Client: My target is a pentapeptide repeat domain protein from Acaryochloridaceae: MRLLVYDQSRDHFALNSIHLDRGEAMMTVMNRDDFVAQYASGKRDFAGANLRGIALSEMDLSAVNFQDVYLAGADLESVDLGEANLQGSNLRGADLGGAFLQSANLKGADLRGANLMGADLREAELSDARLAAADYDRNTHFPTGFHPETAKMHLVS

The starting binder is a nanobody: QVKLQESGGGLVQPGESLTLSCAVSVRNIIGFTLGWYRQAPGKQREMVASITSDGNTNYLDSVKGRFTVSRDNTKNTVKLQMNSLKPEDTAIYYCNAARRRRGGYRDYWGQGTQVTVSS

A model of the two together, with the target as the first chain:
């Protein structure tokens, strides 16, 4: 969905794309209390939600739909995202230390600069994911055939 | 949340053996370095044994050859086999699960289990 941004010119019905494409048009960030309340009520589809900077550490969010969500800078330490849909999500700089991501769909996700130390990514789908400068360590587990060095990840020894 | 529960402590005679076990309440433990610490009355807590996810172990010098740490990633447990126990091994033993984070470590601790070796 495209958000309209106010345009002082007033000539128009000026549309959507101009407003959002030129920059600082921001979706409202959902805070933790709102997210938790919706999740507790049974909501599992958060596709496209703006969760930038949200603190969800240690929550059980297995199988949640986070397709195309904005999670840049989020605190996701030890979160359970097993079997979650994270396709196309923005996880830049997110802290996924110790996160459970087994069988998660991360196709096309942006994980640049994320912390993945100790994360469990076994059987995760990482095709087209961006992982440059993301941290990993000896406790991080990757899908068969994935090579963190080729993905330009940073080993923390 | 991540919870650790120790079991297997007790009172034994010198030279006897005990097995401590720790159940870790998470989806899985493969992302953790697991270990055992102990604290005797009036002493500081000290690391006894640790085991990484790829199986590398470290031991306190005074327990090398007597104690063996192991992990079972399918049962989410870490164990400490303690052989040839001595009175100086008397302490509360704590299970630990740790991983690196930016700016330090994240540690989770059990409540502890008492091991007493009679003198």
């Amino acid at each position: 969905m495209r958000l309209l941004v106010y345009d002082q010119s007033r000539d128009h019905f000026a549309l959507n794309s101009i407003h959002l494409d030129r920059g600082e048009a921001m979706m409202t960030v959902m805070n933790r209390d709102d997210f938790v309340a919706q999740y507790a009520s049974g909501k599992r589809d958060f596709a496209g939600a703006n969760l930038r900077g949200i603190a969800l550490s240690e929550m059980d969010l297995s199988a949640v739909n986070f397709q195309d969500v904005y999670l840049a800078g989020a605190d996701l330490e030890s979160v359970d995202l097993g079997e979650a849909n994270l396709q196309g999500s923005n996880l830049r700089g997110a802290d996924l230390g110790g996160a459970f991501l087994q069988s998660a769909n991360l196709k096309g996700a942006d994980l640049r600069g994320a912390n993945l130390m100790g994360a469990d990514l076994r059987e995760a789908e990482l095709s087209d994911a961006r992982l440059a400068a993301a941290d990993y360590d000896r406790n991080t587990h990757f899908p068969t055939g994935f090579h963190p060095e080729t993905a330009k990840m940073h080993l923390v020894s | 949340q991540v919870k650790l529960q120790e079991s297997g402590g007790g009172l034994v005679q010198p030279g006897e053996s005990l097995t401590l076990s720790c159940a870790v309440s998470v989806r899985n433990i493969i992302g953790f370095t697991l270990g055992w610490y102990r604290q005797a009355p009036g002493k500081q807590r000290e690391m006894v044994a640790s085991i990484t996810s790829d199986g590398n172990t470290n031991y306190l010098d005074s327990v090398k050859g007597r104690f063996t740490v192991s992990r079972d990633n399918t049962k989410n447990t870490v164990k400490l086999q303690m052989n040839s126990l001595k009175p100086e091994d008397t302490a509360i033993y704590y299970c630990n699960a740790a991983r690196r984070r930016r700016g330090g470590y994240r540690d989770y601790w059990g409540q502890g289990t008492q091991v007493t070796v009679s003198s």

Where do they meet?

Consultant: On a stretch of target loops rich in acidic residues, including E58, E77, D80, D120 and D135. Among them lie small residues such as G97, G98 and G118, and larger ones such as F100, R138 and H141. The nanobody uses all three binding loops, CDR1 to CDR3, with an arginine-rich CDR3. Numbering is sequential along each chain, not an antibody scheme. All structures and outcomes here are computed by a model, and none is measured.

Client: Call the best design so far the parent, beginning with this one. What does the first step, R99->L in CDR3, do?

Consultant: Predicted binding is improved, and L99 is carried forward. The arginine forms a salt bridge with target E77 and hydrogen bonds to S78 and the G97 backbone. Leucine gives these up but still lies against E77, G97 and G98. Perhaps nonpolar packing suits this spot because burying a charge costs more than those bonds repay.

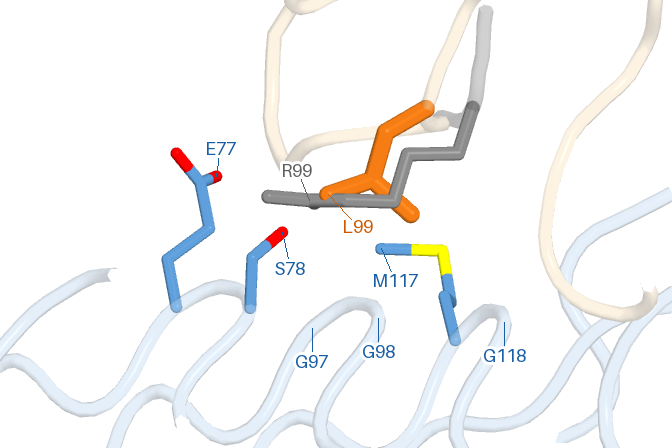
R99->L near target E77, S78, G97 and G98, with the old side chain gray, the new one orange and target residues blue. Dashes in these pictures mark polar contacts in a single prediction; the description keeps to bonds found in a majority of the models.

Client: And R27->K, in CDR1?

Consultant: The modelled interaction gets stronger, so K27 joins the parent. Like arginine, lysine rests against target D80 and F100 and forms a salt bridge with D80. The contacts don't explain the gain.

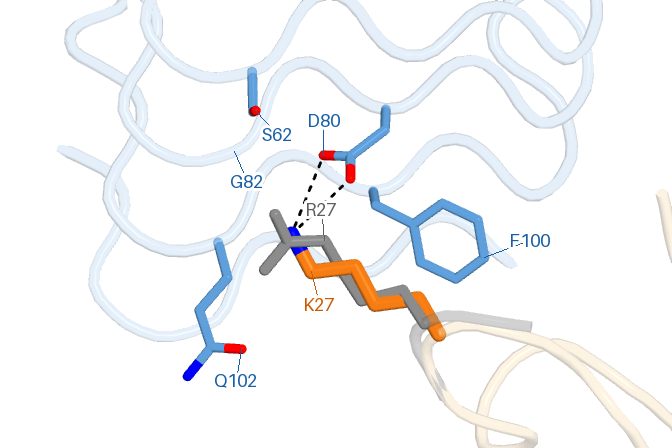
R27->K beside target D80 and F100.

Client: What about I30->N, in the same loop?

Consultant: The calculation disfavors it, and I30 stays. Isoleucine touches target D120, R122 and H141, whereas the polar asparagine reaches only H141. Binder V26 also leaves target F100. The lost packing may be the cost in this parent.

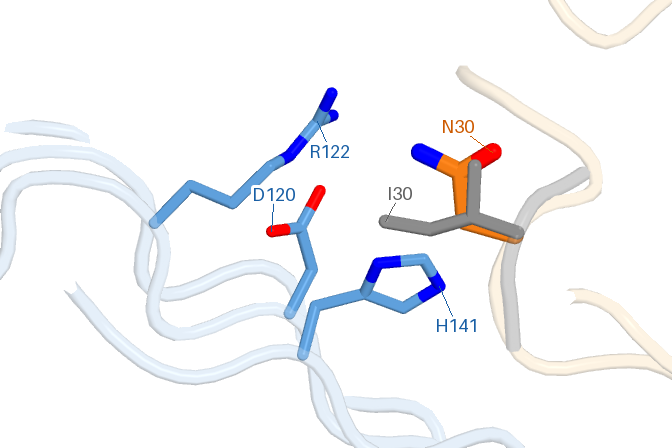
I30->N with target D120, R122 and H141.

Client: How does R102->S in CDR3 fare?

Consultant: It is far less likely to bind, by the model, and is dropped. The arginine hydrogen-bonds to the backbone of target G113 and A114, lies along N115 and pairs with D135. With serine, no reliable complex is predicted. Its short, neutral side chain presumably cannot span that network.

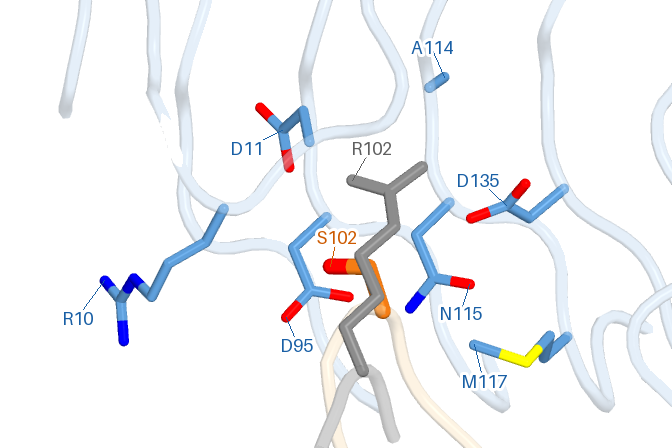
R102->S laid onto the parent's pose, near target A114, N115 and D135.

Client: What happens with I30->V?

Consultant: Predicted binding is essentially unchanged, so the parent stands. Valine holds on to target D120 and H141 but not R122. Elsewhere, binder D54 gains packing against target R138, while binder V26 leaves target F100. A smaller branched side chain seems to do most of isoleucine's work.

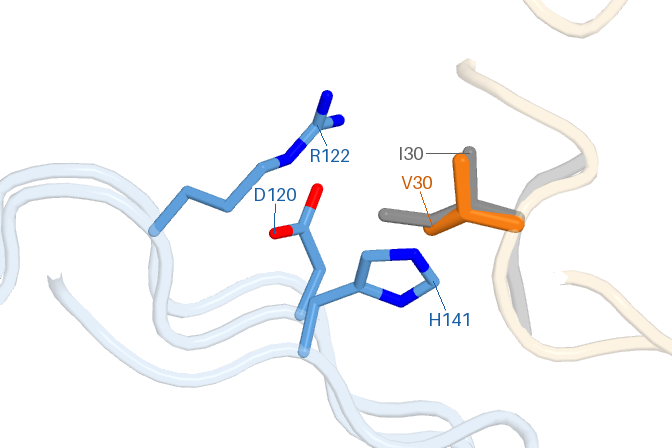
I30->V with target D120, R122 and H141.

Client: Next is K27->M + D54->Q + R102->K, one replacement in each loop.

Consultant: That design is far inferior by the score and is set aside. In the parent, these positions form salt bridges with target D80, R138 and D135, respectively. Methionine and glutamine remove charges, while lysine keeps its charge but lacks arginine's broad hydrogen-bonding head. The model cannot place this binder with confidence, and no single replacement can be blamed.

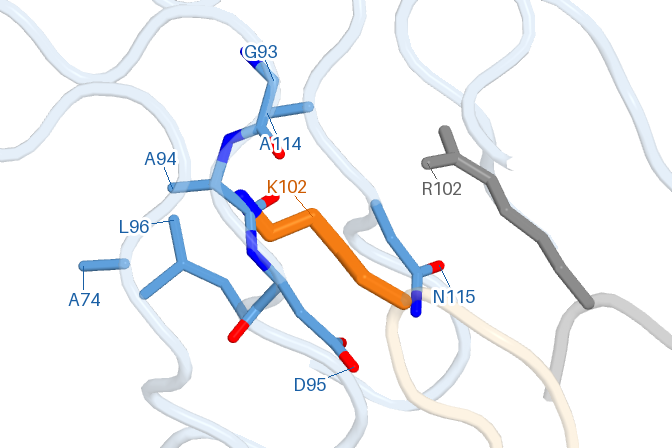
R102->K laid onto the parent's pose, near target D95, A114 and N115.

Client: And K27->H on its own?

Consultant: The modelled interaction gets much weaker, so K27 remains. Histidine still touches target F100 but loses D80, salt bridge included. Binder V26 leaves F100, and binder Y108 loses its hydrogen bond to target E58. Both lysine and arginine reach D80, which suggests that a short, mostly neutral ring is a poor substitute for a long, positive side chain.

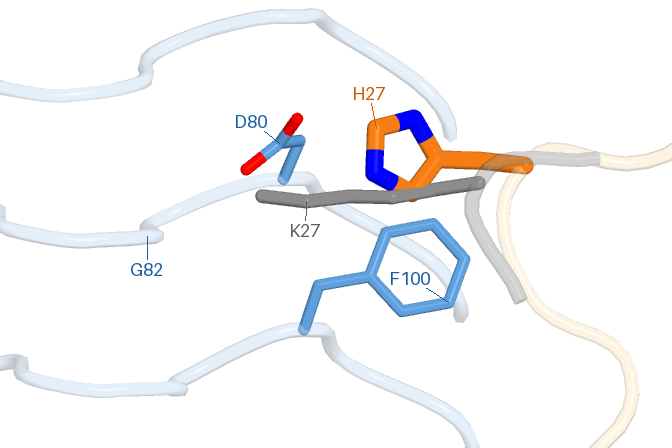
K27->H beside target D80 and F100.

Client: What does D54->E do in CDR2?

Consultant: Predicted binding is reduced, and the parent keeps D54. Aspartate forms a salt bridge with target R138, while glutamate merely rests against it. A new hydrogen bond from the backbone of binder G31 to target N139 does not compensate. The extra carbon probably puts the charge out of position.

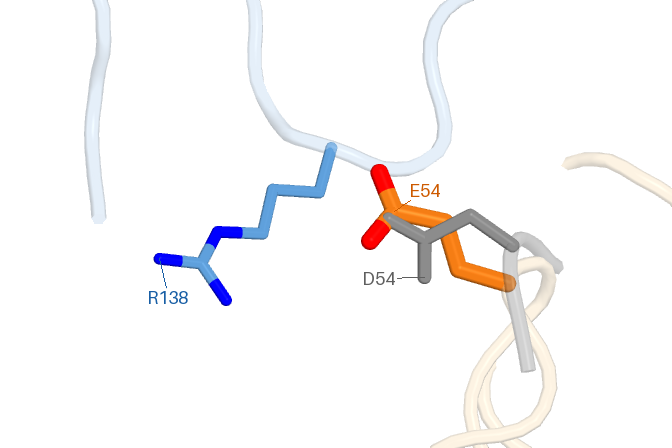
D54->E beside target R138.

Client: How about S53->Y + D54->G in CDR2, together with R101->K in CDR3?

Consultant: The combination is disfavored by the calculation and goes no further. Binder S53 hydrogen-bonds to target N139 and H141, whereas tyrosine only leans on H141. Glycine loses the R138 salt bridge, and lysine only grazes target E77 and M117, where arginine pairs with E77.

Binder Q1 and V2 gain contact with target E58, and binder N28 trades its bond to D120 for one to the G98 backbone. Binder V26 and I30 lose F100 and R122, respectively. The lost polar bonds may explain the decline, but the replacements cannot be judged separately.

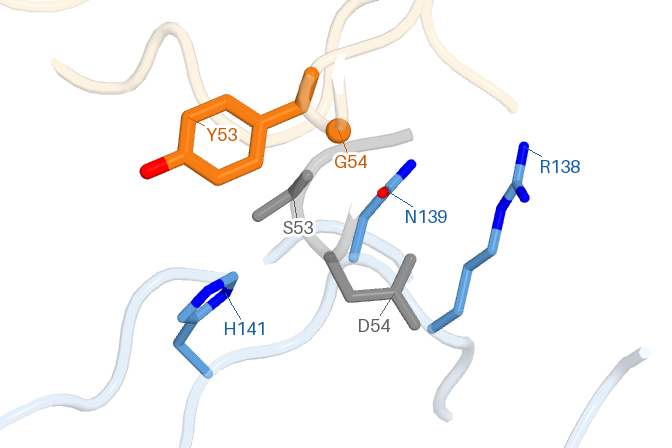
S53->Y and D54->G with target R138, N139 and H141.

Client: What is the result of G31->A, in CDR1?

Consultant: This one is more likely to bind, by the model, and becomes the parent. Glycine only brushes target G118 and N139, while alanine's methyl group settles against G118, plausibly filling a small gap.

Other contacts shift too. Binder Q1 and V2 make backbone hydrogen bonds to target E58, and V2 also packs there. Binder V26 leaves F100, and binder N28 and I30 let go of D120. The gain may therefore extend beyond the methyl's own contact.

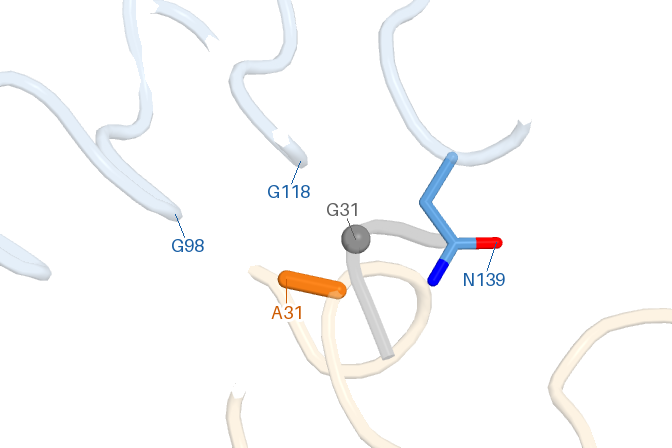
G31->A with target G98, G118 and N139.

Client: Now I30->N in CDR1, with A98->K + G103->H in CDR3?

Consultant: The design is superior by the score, and all three replacements are kept. Position 30 touches target H141 before and after, and binder positions 98 and 103 make no lasting contact in either form. The contacts neither explain the gain nor single out a replacement. Unlike in the earlier I30->N step, isoleucine here touches only H141, so there may be less to lose.

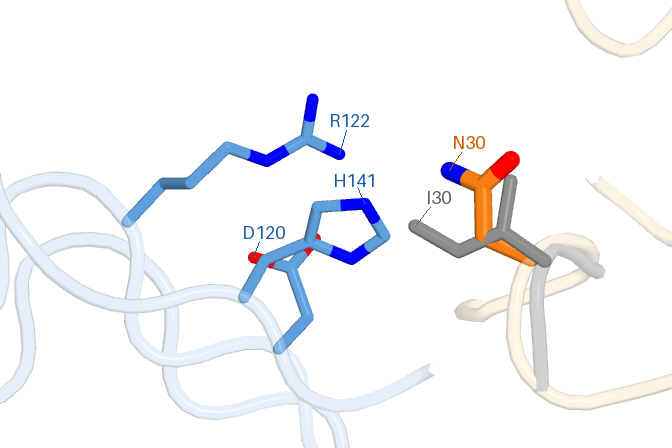
I30->N with target D120, R122 and H141.

Client: What about F32->E + T52->V + R102->Y, across the three loops?

Consultant: Predicted binding is sharply reduced, and the parent is retained. Binder F32 and T52 only skim target S78 and R138, respectively, while R102 has its network with G113, A114, N115 and D135. The variant yields no trustworthy complex. Tyrosine cannot supply the salt bridge, and the result resembles that of serine at 102, though the other replacements may contribute.

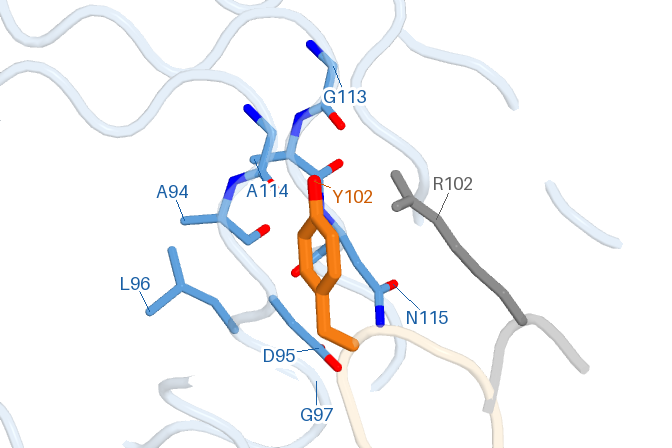
R102->Y laid onto the parent's pose, near target G113, A114 and N115.

Client: And R101->F, in CDR3?

Consultant: The calculation strongly disfavors it, so R101 stays. Phenylalanine cannot form arginine's salt bridge with target E77, and the model finds no convincing placement for the binder. With L99 now neutral, R101 may be especially important as the charged partner of E77.

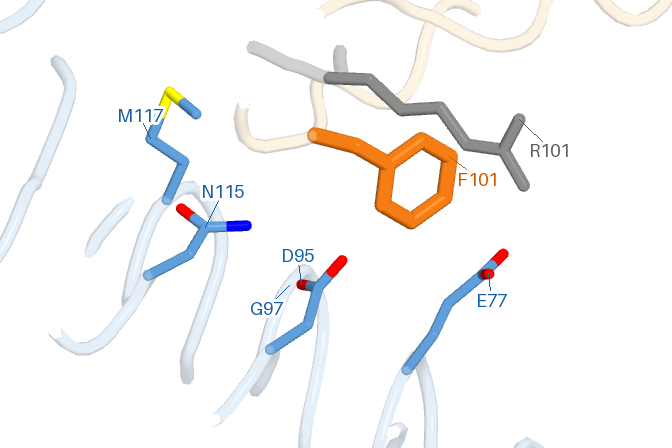
R101->F near target E77, N115 and M117.

Client: What does A31->V give in CDR1?

Consultant: A much weaker modelled interaction, and alanine is kept. A31 fits against target G118, but with valine no dependable pose emerges. Taken with the glycine result, this suggests room for a methyl group but not a branched side chain.

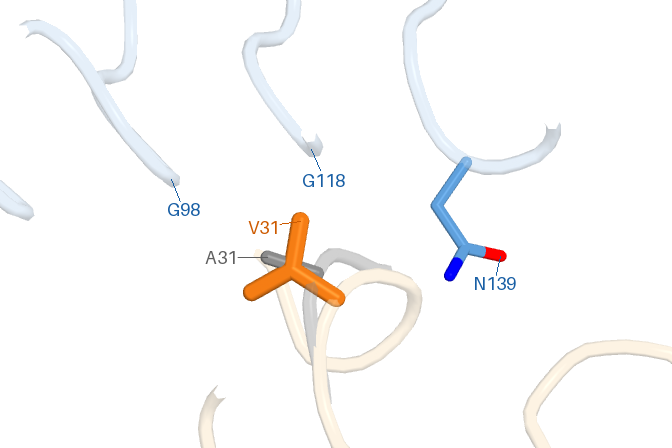
A31->V with target G98, G118 and N139.

Client: And T52->D, in CDR2?

Consultant: Predicted binding is about the same, so the parent keeps T52. Threonine is only at the edge of contact with target R138, whereas aspartate forms a salt bridge with it. Binder D54 already pairs with R138, so another acid may add little.

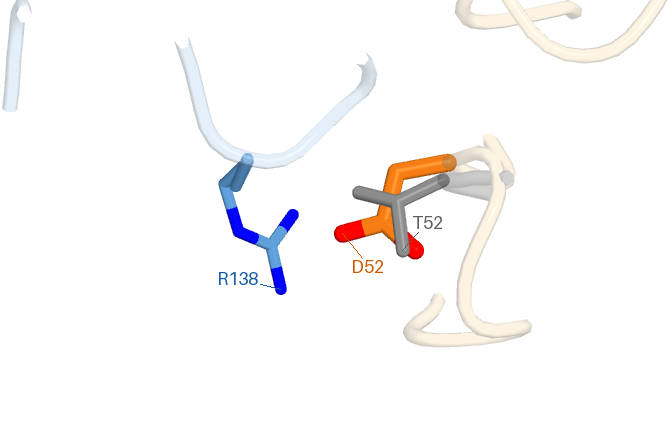
T52->D beside target R138.

Client: Which design comes out best overall?

Consultant: The one carrying R27->K + I30->N + G31->A + A98->K + R99->L + G103->H. It is far superior to the start by the score, and its interface is predicted with confidence. Its sequence is: QVKLQESGGGLVQPGESLTLSCAVSVKNINAFTLGWYRQAPGKQREMVASITSDGNTNYLDSVKGRFTVSRDNTKNTVKLQMNSLKPEDTAIYYCNAKLRRRHGYRDYWGQGTQVTVSS

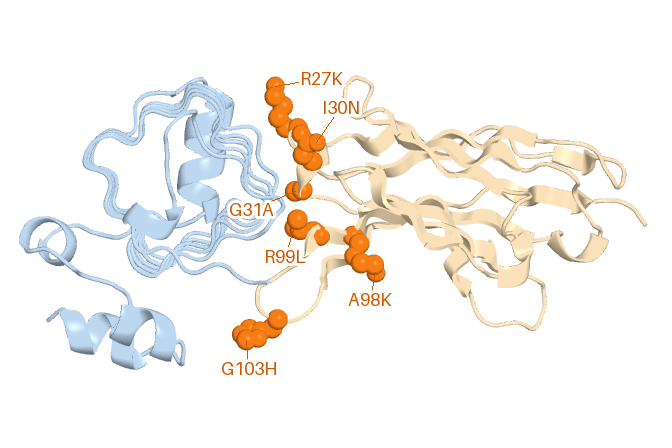
The final complex, with the target pale blue, the binder pale orange and side chains that differ from the start as orange spheres.

Client: What does this target want from a binder?

Consultant: The predictions favor well-placed charges alongside compact packing. In CDR3, they favor arginine at 102 for target D135 and the G113 and A114 backbone, arginine at 101 for E77, and leucine at 99 lying against E77. In CDR1, they favor lysine at 27 beside D80 and F100, although its salt bridge is absent from the final model, and alanine at 31 against G118. In CDR2, aspartate at 54 suits R138. Position 30 is more flexible, with asparagine's effect depending on the rest of the design.

The final model also has binder Q1, V2 and Y108 on target E58, N28 bonding to the backbone of G98, A99 and G118, S53 bonding to N139, and R100 meeting M117 and S157. None of these is tested alone.

The calculations argue against removing the arginines at 101 and 102, placing histidine at 27, enlarging 31 to valine or lengthening 54 to glutamate. Nor do they reward every salt bridge: position 99 does better with leucine and no bridge, and adding one at 52 brings no clear predicted gain.